Biochemist: The target is a DUF2769 domain-containing protein, with this sequence: MPKPVPDTEESMNVCRRFCGPCPSFKPNKLNEFDPHALFCARGKTQKPMSEVEDHGCNCFGCDLFSQYELEGGYFCFYGIEGKK

The starting antibody Fv is: VH: QVQLTESGPGLVAPSQSLSITCTVSGFSVSDKFLHWVRQPPGKGLEWLVVILPDDRARYNSALKSRLSISKDNSKSQVFLKMNSLQTDDTAMYYCARLGSRNYWGQGTTLTVSS VL: DIELTQSPATLSVTPGDSVSLSCRASQSVFNALHWYQQKSHESPRLLIKYASKLESGIPSRFSGSGSGTDFTLSINSVETEDFGMYFCQQFLTAESTFGGGTKLEIK

Structure prediction before any mutation:
Amino acid sequence: MPKPVPDTEESMNVCRRFCGPCPSFKPNKLNEFDPHALFCARGKTQKPMSEVEDHGCNCFGCDLFSQYELEGGYFCFYGIEGKK
Amino acid sequence: QVQLTESGPGLVAPSQSLSITCTVSGFSVSDKFLHWVRQPPGKGLEWLVVILPDDRARYNSALKSRLSISKDNSKSQVFLKMNSLQTDDTAMYYCARLGSRNYWGQGTTLTVSS
Amino acid sequence: DIELTQSPATLSVTPGDSVSLSCRASQSVFNALHWYQQKSHESPRLLIKYASKLESGIPSRFSGSGSGTDFTLSINSVETEDFGMYFCQQFLTAESTFGGGTKLEIK
């Protein structure tokens, strides 16, 4: 069962290691839009989806993904697991 | 209770087009990533494509020009289309939901033969 | 493209032997690697997820180790039901790839 990812500094430390090199993060300048990072805990980017290019996703290999039994990926596009 | 079931034509002539359907139950196709993977007889697994919740797709780069994927959320179905079939496209075709938990269909055999 | 190279291609053993199967990635995939067993005419069966986590229902004689580019599947005391194909899969990216497989066969 997927578990909610806590919005904590511990989670953010993992995110700095995995979201920074994510192929969709820098080319889309996702750091410049709310919530800026840690999308699996905070929600999808506020950048309009029509302006977001898919360059790939590293969420599947992130320590948070395995730790919280996530099943989705692309959390910057789709937000928190299970939330609409 | 998650189930994936592939269905397709079985036998197709070279140069024709293929459409294979994956019918799912136990989850919404709008919520999950769905993959197609094929396996030629006696050979390994070859990943083909993934469709994302918002219908974006990523394709195996070697096959991208011949592949397309779509889905119908109301029918709980995902469709793989492949053009310009060759005999070496003969394989078992699987749909799968891959992630921290993996679900595979039983597969459907495609034979491409004149 | 992330390539996975499995070795050996074939491994012939007697039941009771302990074996190790190798999977090497062309670039780091961190721990994003699954191991599968596949018997004739069956769908792949997940054995190990995230390099080292045993899937529910899989016998404890199976184990996985490694990270980055070098991964190992170990079977302690092979049983007759263990013969078949073994594949590794990377899932660091949505464009997943599989290794070419190792056939485990009876000597």
């Amino acid at each position: 069962m997927p578990k909610p990812v806590p919005d904590t500094e511990e989670s953010m430390n993992v995110c700095r290691r995995f979201c920074g090199p994510c192929p969709s993060f820098k080319p889309n300048k996702l750091n410049e839009f709310d919530p800026h990072a840690l999308f699996c805990a905070r929600g999808k980017t506020q950048k309009p989806m029509s302006e977001v290019e898919d360059h790939g996703c590293n969420c599947f290999g992130c320590d948070l993904f395995s730790q919280y039994e996530l099943e989705g990926g692309y959390f910057c596009f789709y937000g928190i697991e299970g939330k609409k | 209770q998650v189930q994936l079931t592939e269905s397709g034509p079985g036998l197709v002539a070279p140069s024709q087009s293929l459409s294979i359907t994956c019918t799912v139950s136990g989850f919404s196709v709008s919520d999950k990533f769905l993959h197609w993977v094929r396996q030629p007889p006696g050979k390994g697994l070859e990943w083909l494509v993934v469709i994302l919740p918002d219908d974006r797709a990523r394709y195996n780069s070697a096959l991208k020009s011949r592949l397309s994927i779509s889905k119908d959320n109301s029918k709980s179905q995902v469709f793989l289309k492949m053009n310009s079939l060759q005999t070496d496209d003969t394989a078992m075709y699987y749909c799968a939901r891959l992630g921290s938990r993996n679900y595979w269909g039983q597969g459907t055999t495609l034979t491409v033969s004149s | 493209d992330i390539e996975l190279t499995q070795s050996p291609a074939t491994l012939s053993v007697t039941p009771g032997d302990s074996v190790s199967l190798s999977c090497r990635a062309s670039q780091s995939v961190f721990n994003a690697l699954h191991w599968y067993q596949q018997k004739s005419h069956e769908s792949p069966r997940l054995l190990i997820k995230y390099a080292s986590k045993l899937e529910s229902g899989i016998p404890s004689r199976f184990s996985g180790s490694g990270s980055g580019t070098d991964f190992t599947l170990s079977i302690n005391s092979v049983e007759t039901e263990d013969f078949g194909m073994y594949f590794c899969q990377q899932f660091l990216t949505a464009e997943s790839t599989f290794g070419g497989g190792t056939k485990l066969e009876i000597k």

Structural biologist: All the structures and outcomes here are computed predictions, untested by experiment.

Biochemist: Numbering each chain sequentially, the first round is light-chain L92->R. What happens?

Structural biologist: This CDR-L3 leucine only grazes target C57, N58, F60 and G61. Predicted binding is about the same with arginine, so the starting design remains our baseline. Arginine skims the same residues, which suggests that neither side chain contributes much.

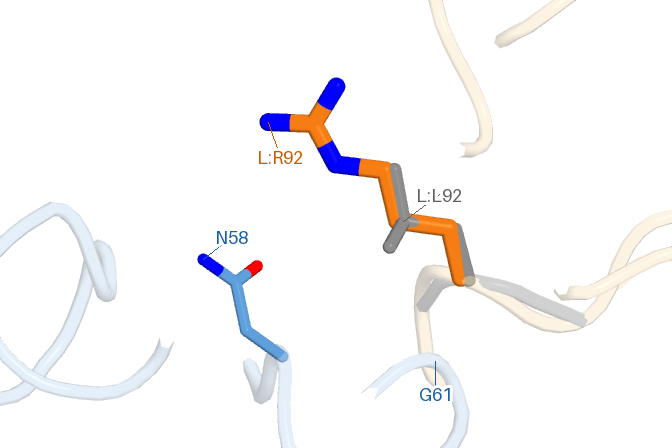
Light-chain L92->R, with the old side chain gray, the new one orange, and target N58 and G61 blue. Each close-up shows one of several predicted models, with close polar atoms joined by dashes; the text goes by what most predictions agree on, which may be fewer bonds.

Biochemist: What about light-chain F30->R?

Structural biologist: The phenylalanine, in CDR-L1, rests against target F18. The mutant is a better predicted binder and becomes the baseline. Arginine still lies against target F18, but also contacts G61, hydrogen-bonds to its backbone and forms a salt bridge with D63. Its long stem probably stands in for the ring while its charged tip adds polar contacts. Elsewhere, light-chain K53 gains a hydrogen bond to the target S66 backbone, and heavy-chain F33 loses contact with target F60.

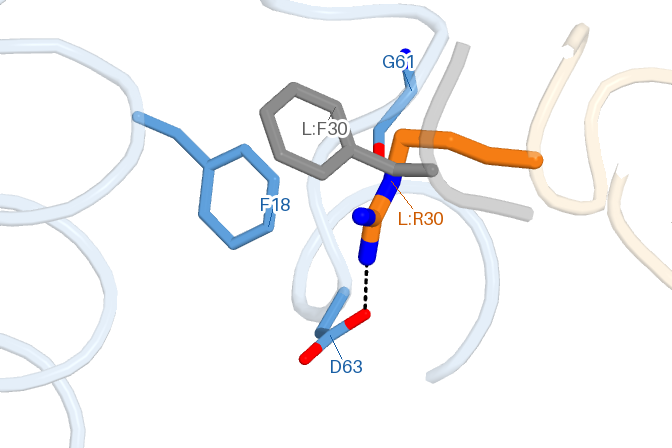
Light-chain F30->R beside target F18, G61 and D63.

Biochemist: And heavy-chain S100->G, in CDR-H3?

Structural biologist: The serine sits against target E69. The prediction hardly moves, and the baseline stays. Glycine only brushes target L70 and E71, so the serine's contact seems dispensable here.

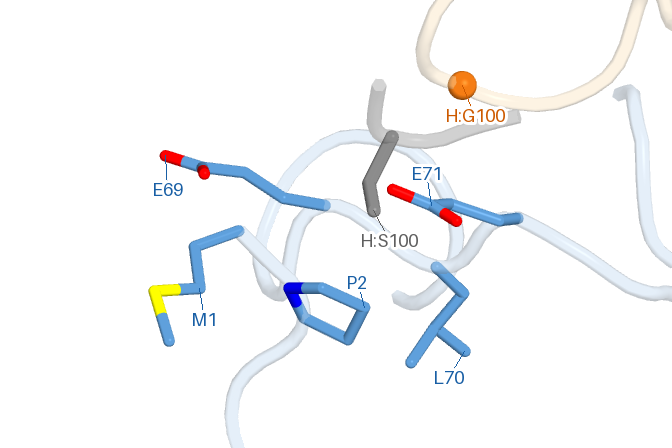
Heavy-chain S100->G near target E69, L70 and E71.

Biochemist: How does heavy-chain L52->F fare?

Structural biologist: This CDR-H2 leucine lies against target Y74 and Y78. Phenylalanine makes a better predicted binder, so it joins the baseline. It touches the same two tyrosines, and the likely advantage is that a broad, flat ring fits their aromatic surface more closely than a branched side chain does.

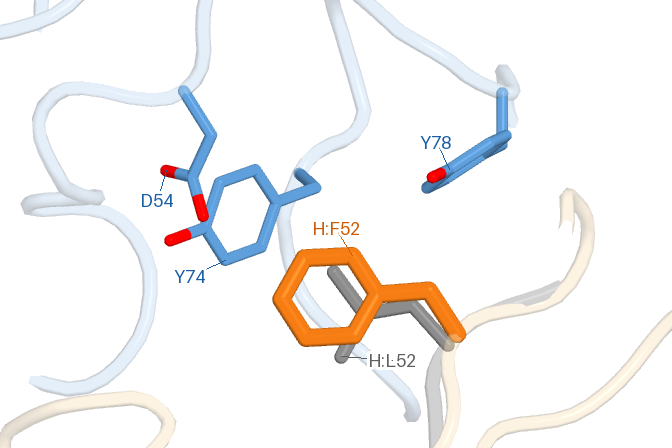
Heavy-chain L52->F with target D54, Y74 and Y78.

Biochemist: What does light-chain N31->K do?

Structural biologist: The asparagine, in CDR-L1, hydrogen-bonds to target S66. The mutant is neither a better nor a poorer predicted binder, so asparagine stays. Lysine scarcely reaches that serine, but heavy-chain R58 gains a hydrogen bond to target Y74, and light-chain K53 picks up target Q67 and E69. Those gains may offset the loss.

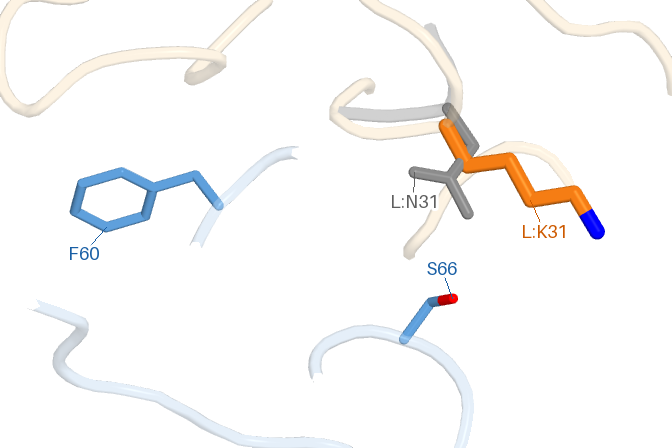
Light-chain N31->K near target F60 and S66.

Biochemist: Next is light-chain F91->A.

Structural biologist: That CDR-L3 ring leans on target F60. With alanine the design is a poorer predicted binder, and the mutation is dropped. A methyl group hardly reaches target F60, and a new contact there from light-chain A94 apparently cannot replace the ring. Polar links from other binder residues to target S66 and E69 also disappear.

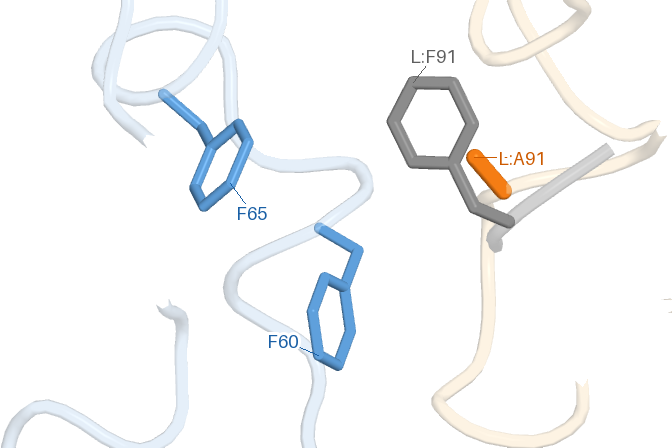
Light-chain F91->A beside target F60 and F65.

Biochemist: What comes of heavy-chain D54->Y?

Structural biologist: This CDR-H2 aspartate both touches target Y78 and hydrogen-bonds to it. The mutant is a far poorer predicted binder, so the baseline keeps aspartate. Tyrosine lies against target M49 and Y78 but lacks the hydrogen bond. Other contacts shift too, including loss of the salt bridge from heavy-chain K32 to target E71. My reading is that a compact hydrogen-bond acceptor suits this spot more than extra nonpolar surface.

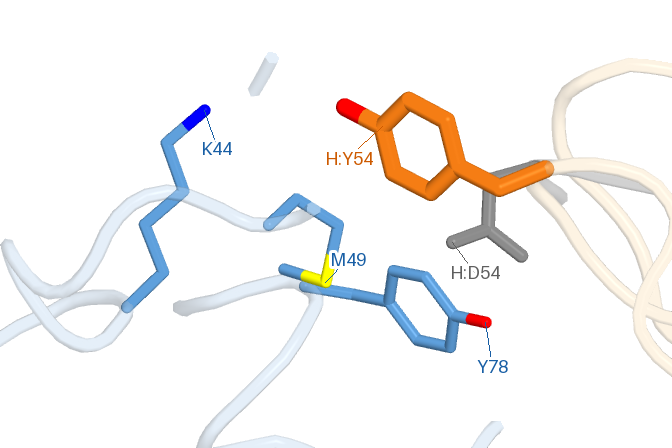
Heavy-chain D54->Y with target K44, M49 and Y78.

Biochemist: And heavy-chain F33->S?

Structural biologist: The phenylalanine, in CDR-H1, nestles against target G72, Y74 and Y78. Serine gives a far poorer predicted binder and is discarded. The complex cannot be modelled reliably, so there are no new contacts to describe. Presumably a small polar side chain leaves that aromatic patch uncovered.

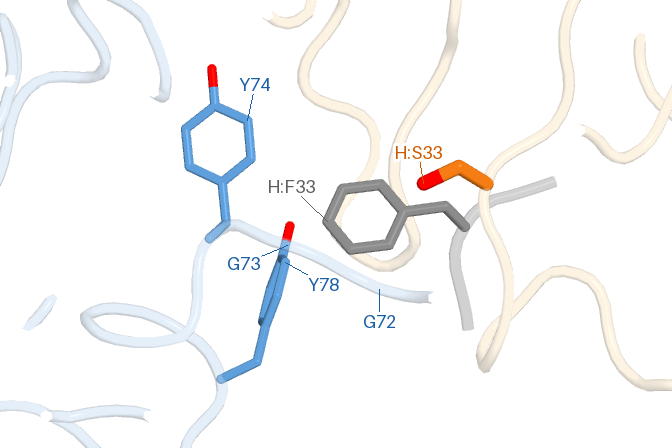
Heavy-chain F33->S with target G72, G73, Y74 and Y78.

Biochemist: How about heavy-chain S100->I?

Structural biologist: In the current baseline, the serine touches target E69 and hydrogen-bonds to its backbone. Predicted binding comes out roughly level, and serine stays. Isoleucine rests against target E69 and E71, while their respective salt bridges to light-chain K49 and heavy-chain K32 vanish, as does the contact between light-chain Y50 and target E69. Added packing may balance those losses.

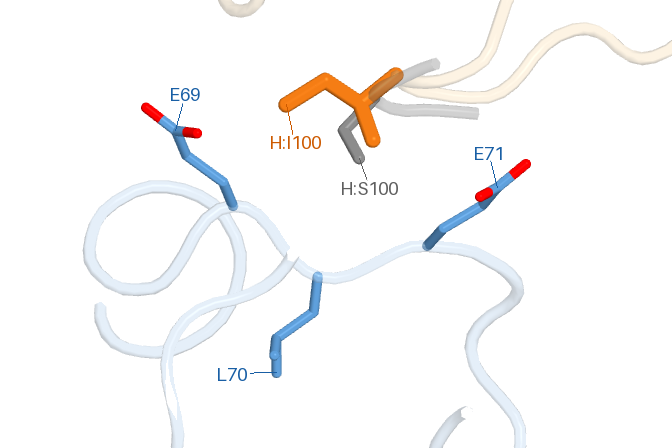
Heavy-chain S100->I beside target E69, L70 and E71.

Biochemist: And heavy-chain S100->A?

Structural biologist: This starts from the same serine contacts with target E69. It is an equally good predicted binder, near enough, and the baseline holds. Alanine only skims target E69, L70 and E71, while heavy-chain R101 gains contact with target P2. The serine's hydrogen bond appears to matter little.

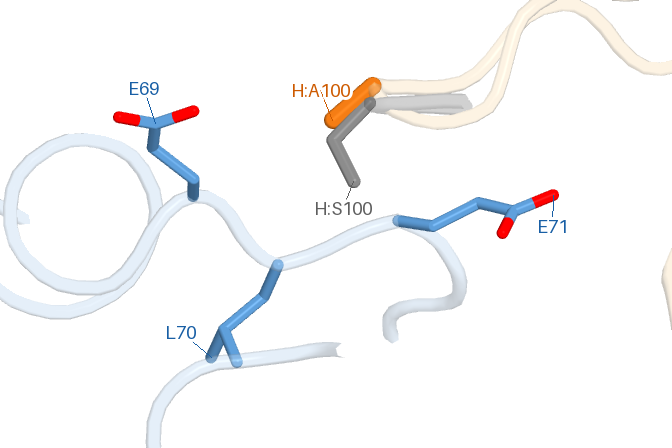
Heavy-chain S100->A near target E69, L70 and E71.

Biochemist: What about a charge there, with heavy-chain S100->R?

Structural biologist: Again the serine's partner is target E69. There is no real change in predicted binding or in the baseline. Arginine keeps the backbone hydrogen bond, touches target P2 and forms a salt bridge with target E81. Heavy-chain K32 loses its bridge to target E71, however, so one ion pair may simply replace another.

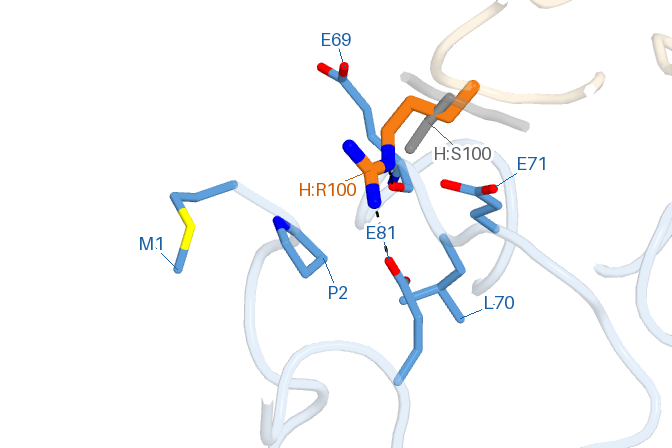
Heavy-chain S100->R with target P2, E69, E71 and E81.

Biochemist: The next round is heavy-chain D31->M.

Structural biologist: This CDR-H1 aspartate sits close to another negative charge, target E81. The two designs are comparable predicted binders, so aspartate remains. Methionine removes the like-charge pairing and lies against the glutamate. Perhaps the repulsion is too weak for its removal to matter.

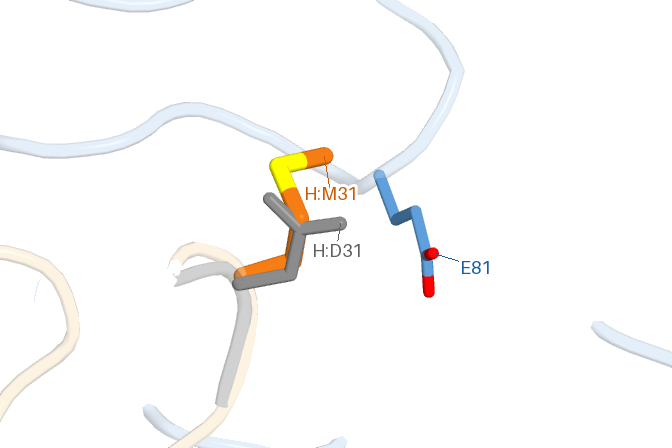
Heavy-chain D31->M beside target E81.

Biochemist: What happens with heavy-chain F33->V?

Structural biologist: The baseline ring contacts target G72, Y74 and Y78. The valine design is a far poorer predicted binder and is set aside. As with serine, no trustworthy binding arrangement emerges. Hydrophobicity alone seems insufficient, and the position probably needs the ring's reach and flat shape.

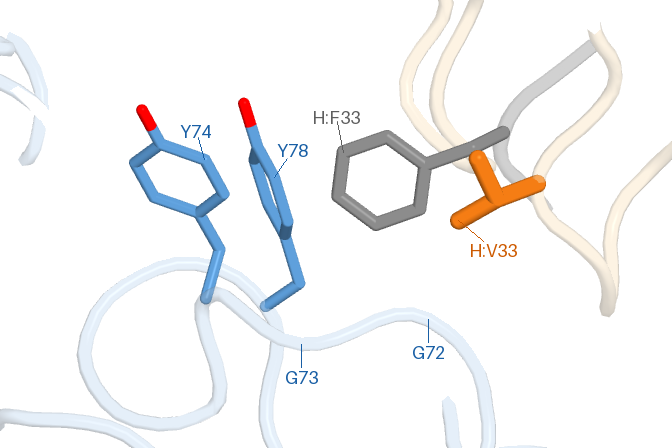
Heavy-chain F33->V with target G72, G73, Y74 and Y78.

Biochemist: And heavy-chain D54->L together with light-chain A94->S?

Structural biologist: The aspartate hydrogen-bonds to target Y78, while the CDR-L3 alanine grazes target F60 and Y74. Together the mutations make a far poorer predicted binder, and neither is kept. Leucine touches target Y78 without the side-chain hydrogen bond, and the serine's backbone bonds to that of target C57. Among other shifts, heavy-chain R56 and light-chain R30 lose hydrogen bonds to the target backbone. Losing the aspartate is a plausible cause, given the tyrosine result, but this round cannot separate the two mutations.

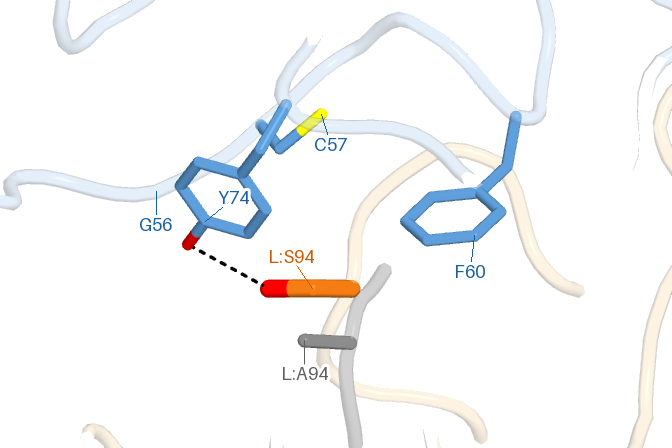
Light-chain A94->S near target C57, F60 and Y74.

Biochemist: And heavy-chain R58->K together with heavy-chain R97->Y?

Structural biologist: Both arginines form salt bridges, the first from CDR-H2 to target D54 and the second from CDR-H3 to target E71. The result is a better predicted binder, and both mutations enter the baseline. Lysine preserves the bridge to target D54, while tyrosine lies against target E71 and hydrogen-bonds to it.

Heavy-chain S100 and R101 now also bond to that glutamate through their backbones, although heavy-chain K32 loses its bridge to it. The serine's hydrogen bond moves from the backbone of target E69 to its side chain. A closer fit of CDR-H3 around these glutamates may explain the gain, but neither mutation can be credited alone.

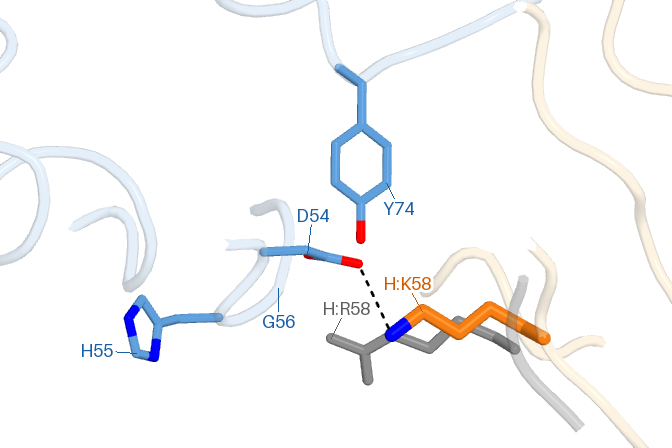
Heavy-chain R58->K with target D54, H55, G56 and Y74.

Biochemist: What about heavy-chain D31->Q with light-chain Y50->R?

Structural biologist: The aspartate now just brushes target K84. The tyrosine, in CDR-L2, spreads across target F65, S66 and E69 and hydrogen-bonds to the L70 backbone. This design is a far poorer predicted binder, so the baseline stands. Glutamine remains peripheral. Arginine bonds to target S66 and the F60 and C62 backbones, but gives up the tyrosine's other partners. Target E69 also loses its links to heavy-chain S100 and light-chain K49. I suspect the missing tyrosine, though the pairing leaves that unproven.

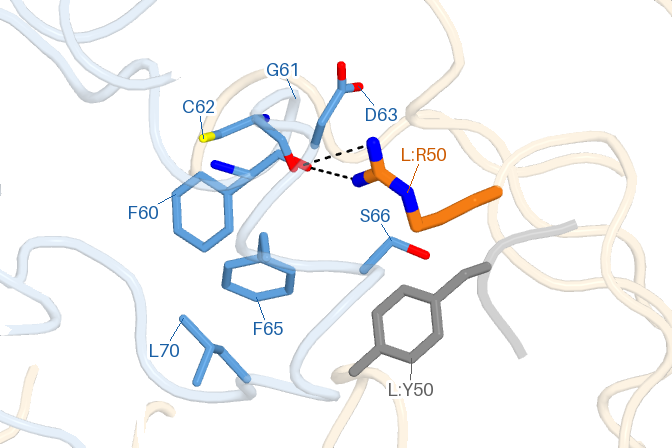
Light-chain Y50->R among target F60, C62, F65, S66 and L70.

Biochemist: How does heavy-chain S100->W turn out?

Structural biologist: The serine now touches and hydrogen-bonds to target E69 and E71, and also bonds to the target M1 backbone. Tryptophan yields a poorer predicted binder and is not adopted. It still touches target E69 and keeps the backbone bond to E71, but the other two hydrogen bonds go. Light-chain K49 and Y50 lose target E69, though that also happens with isoleucine at no cost. The large ring may be hard to fit into the rearranged loop, but the other replacements come from earlier baselines, so the comparison is uncertain.

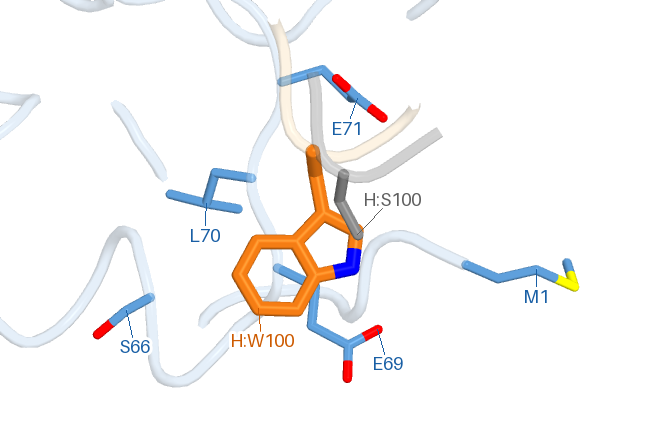
Heavy-chain S100->W near target M1, E69 and E71.

Biochemist: Which design is best overall?

Structural biologist: The one carrying light-chain F30->R and heavy-chain L52->F, R58->K and R97->Y. It is a far better predicted binder than the starting design, and its interface is modelled with confidence. Its sequence is: VH: QVQLTESGPGLVAPSQSLSITCTVSGFSVSDKFLHWVRQPPGKGLEWLVVIFPDDRAKYNSALKSRLSISKDNSKSQVFLKMNSLQTDDTAMYYCAYLGSRNYWGQGTTLTVSS VL: DIELTQSPATLSVTPGDSVSLSCRASQSVRNALHWYQQKSHESPRLLIKYASKLESGIPSRFSGSGSGTDFTLSINSVETEDFGMYFCQQFLTAESTFGGGTKLEIK

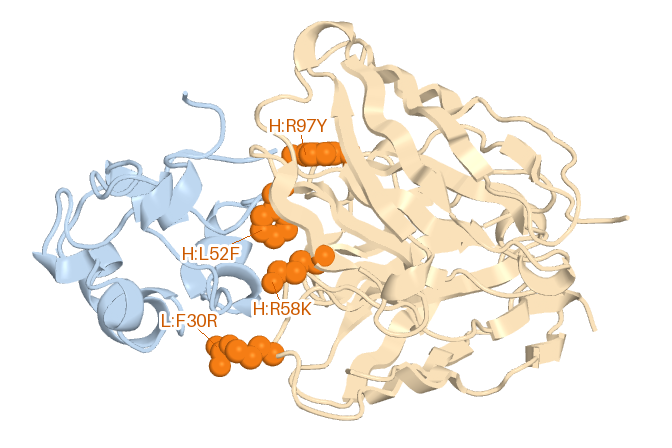
The whole final complex, with the target pale blue, the binder pale orange, and side chains that differ from the start as orange spheres.

Biochemist: So what does this target want from a binder?

Structural biologist: The predictions favor rings against its aromatic patches: heavy-chain F33 and F52 on target Y74 and Y78, light-chain F91 on target F60, and probably light-chain Y50 on target F65. They also favor a small hydrogen-bond acceptor, heavy-chain D54, beside target Y78.

Around those patches, the favored design pairs the target's acids with positive charges or hydrogen-bond donors. Light-chain R30 meets target D63, light-chain K49 and K53 meet target E69, heavy-chain K58 meets target D54, and heavy-chain Y97, S100 and R101 surround target E71.

The predictions argue against shrinking the central rings, replacing heavy-chain D54 with a larger hydrophobic residue, or putting tryptophan at heavy-chain position 100. Extra positive charge is no general remedy either, since it brings no predicted gain at light-chain positions 31 and 92 or heavy-chain position 100.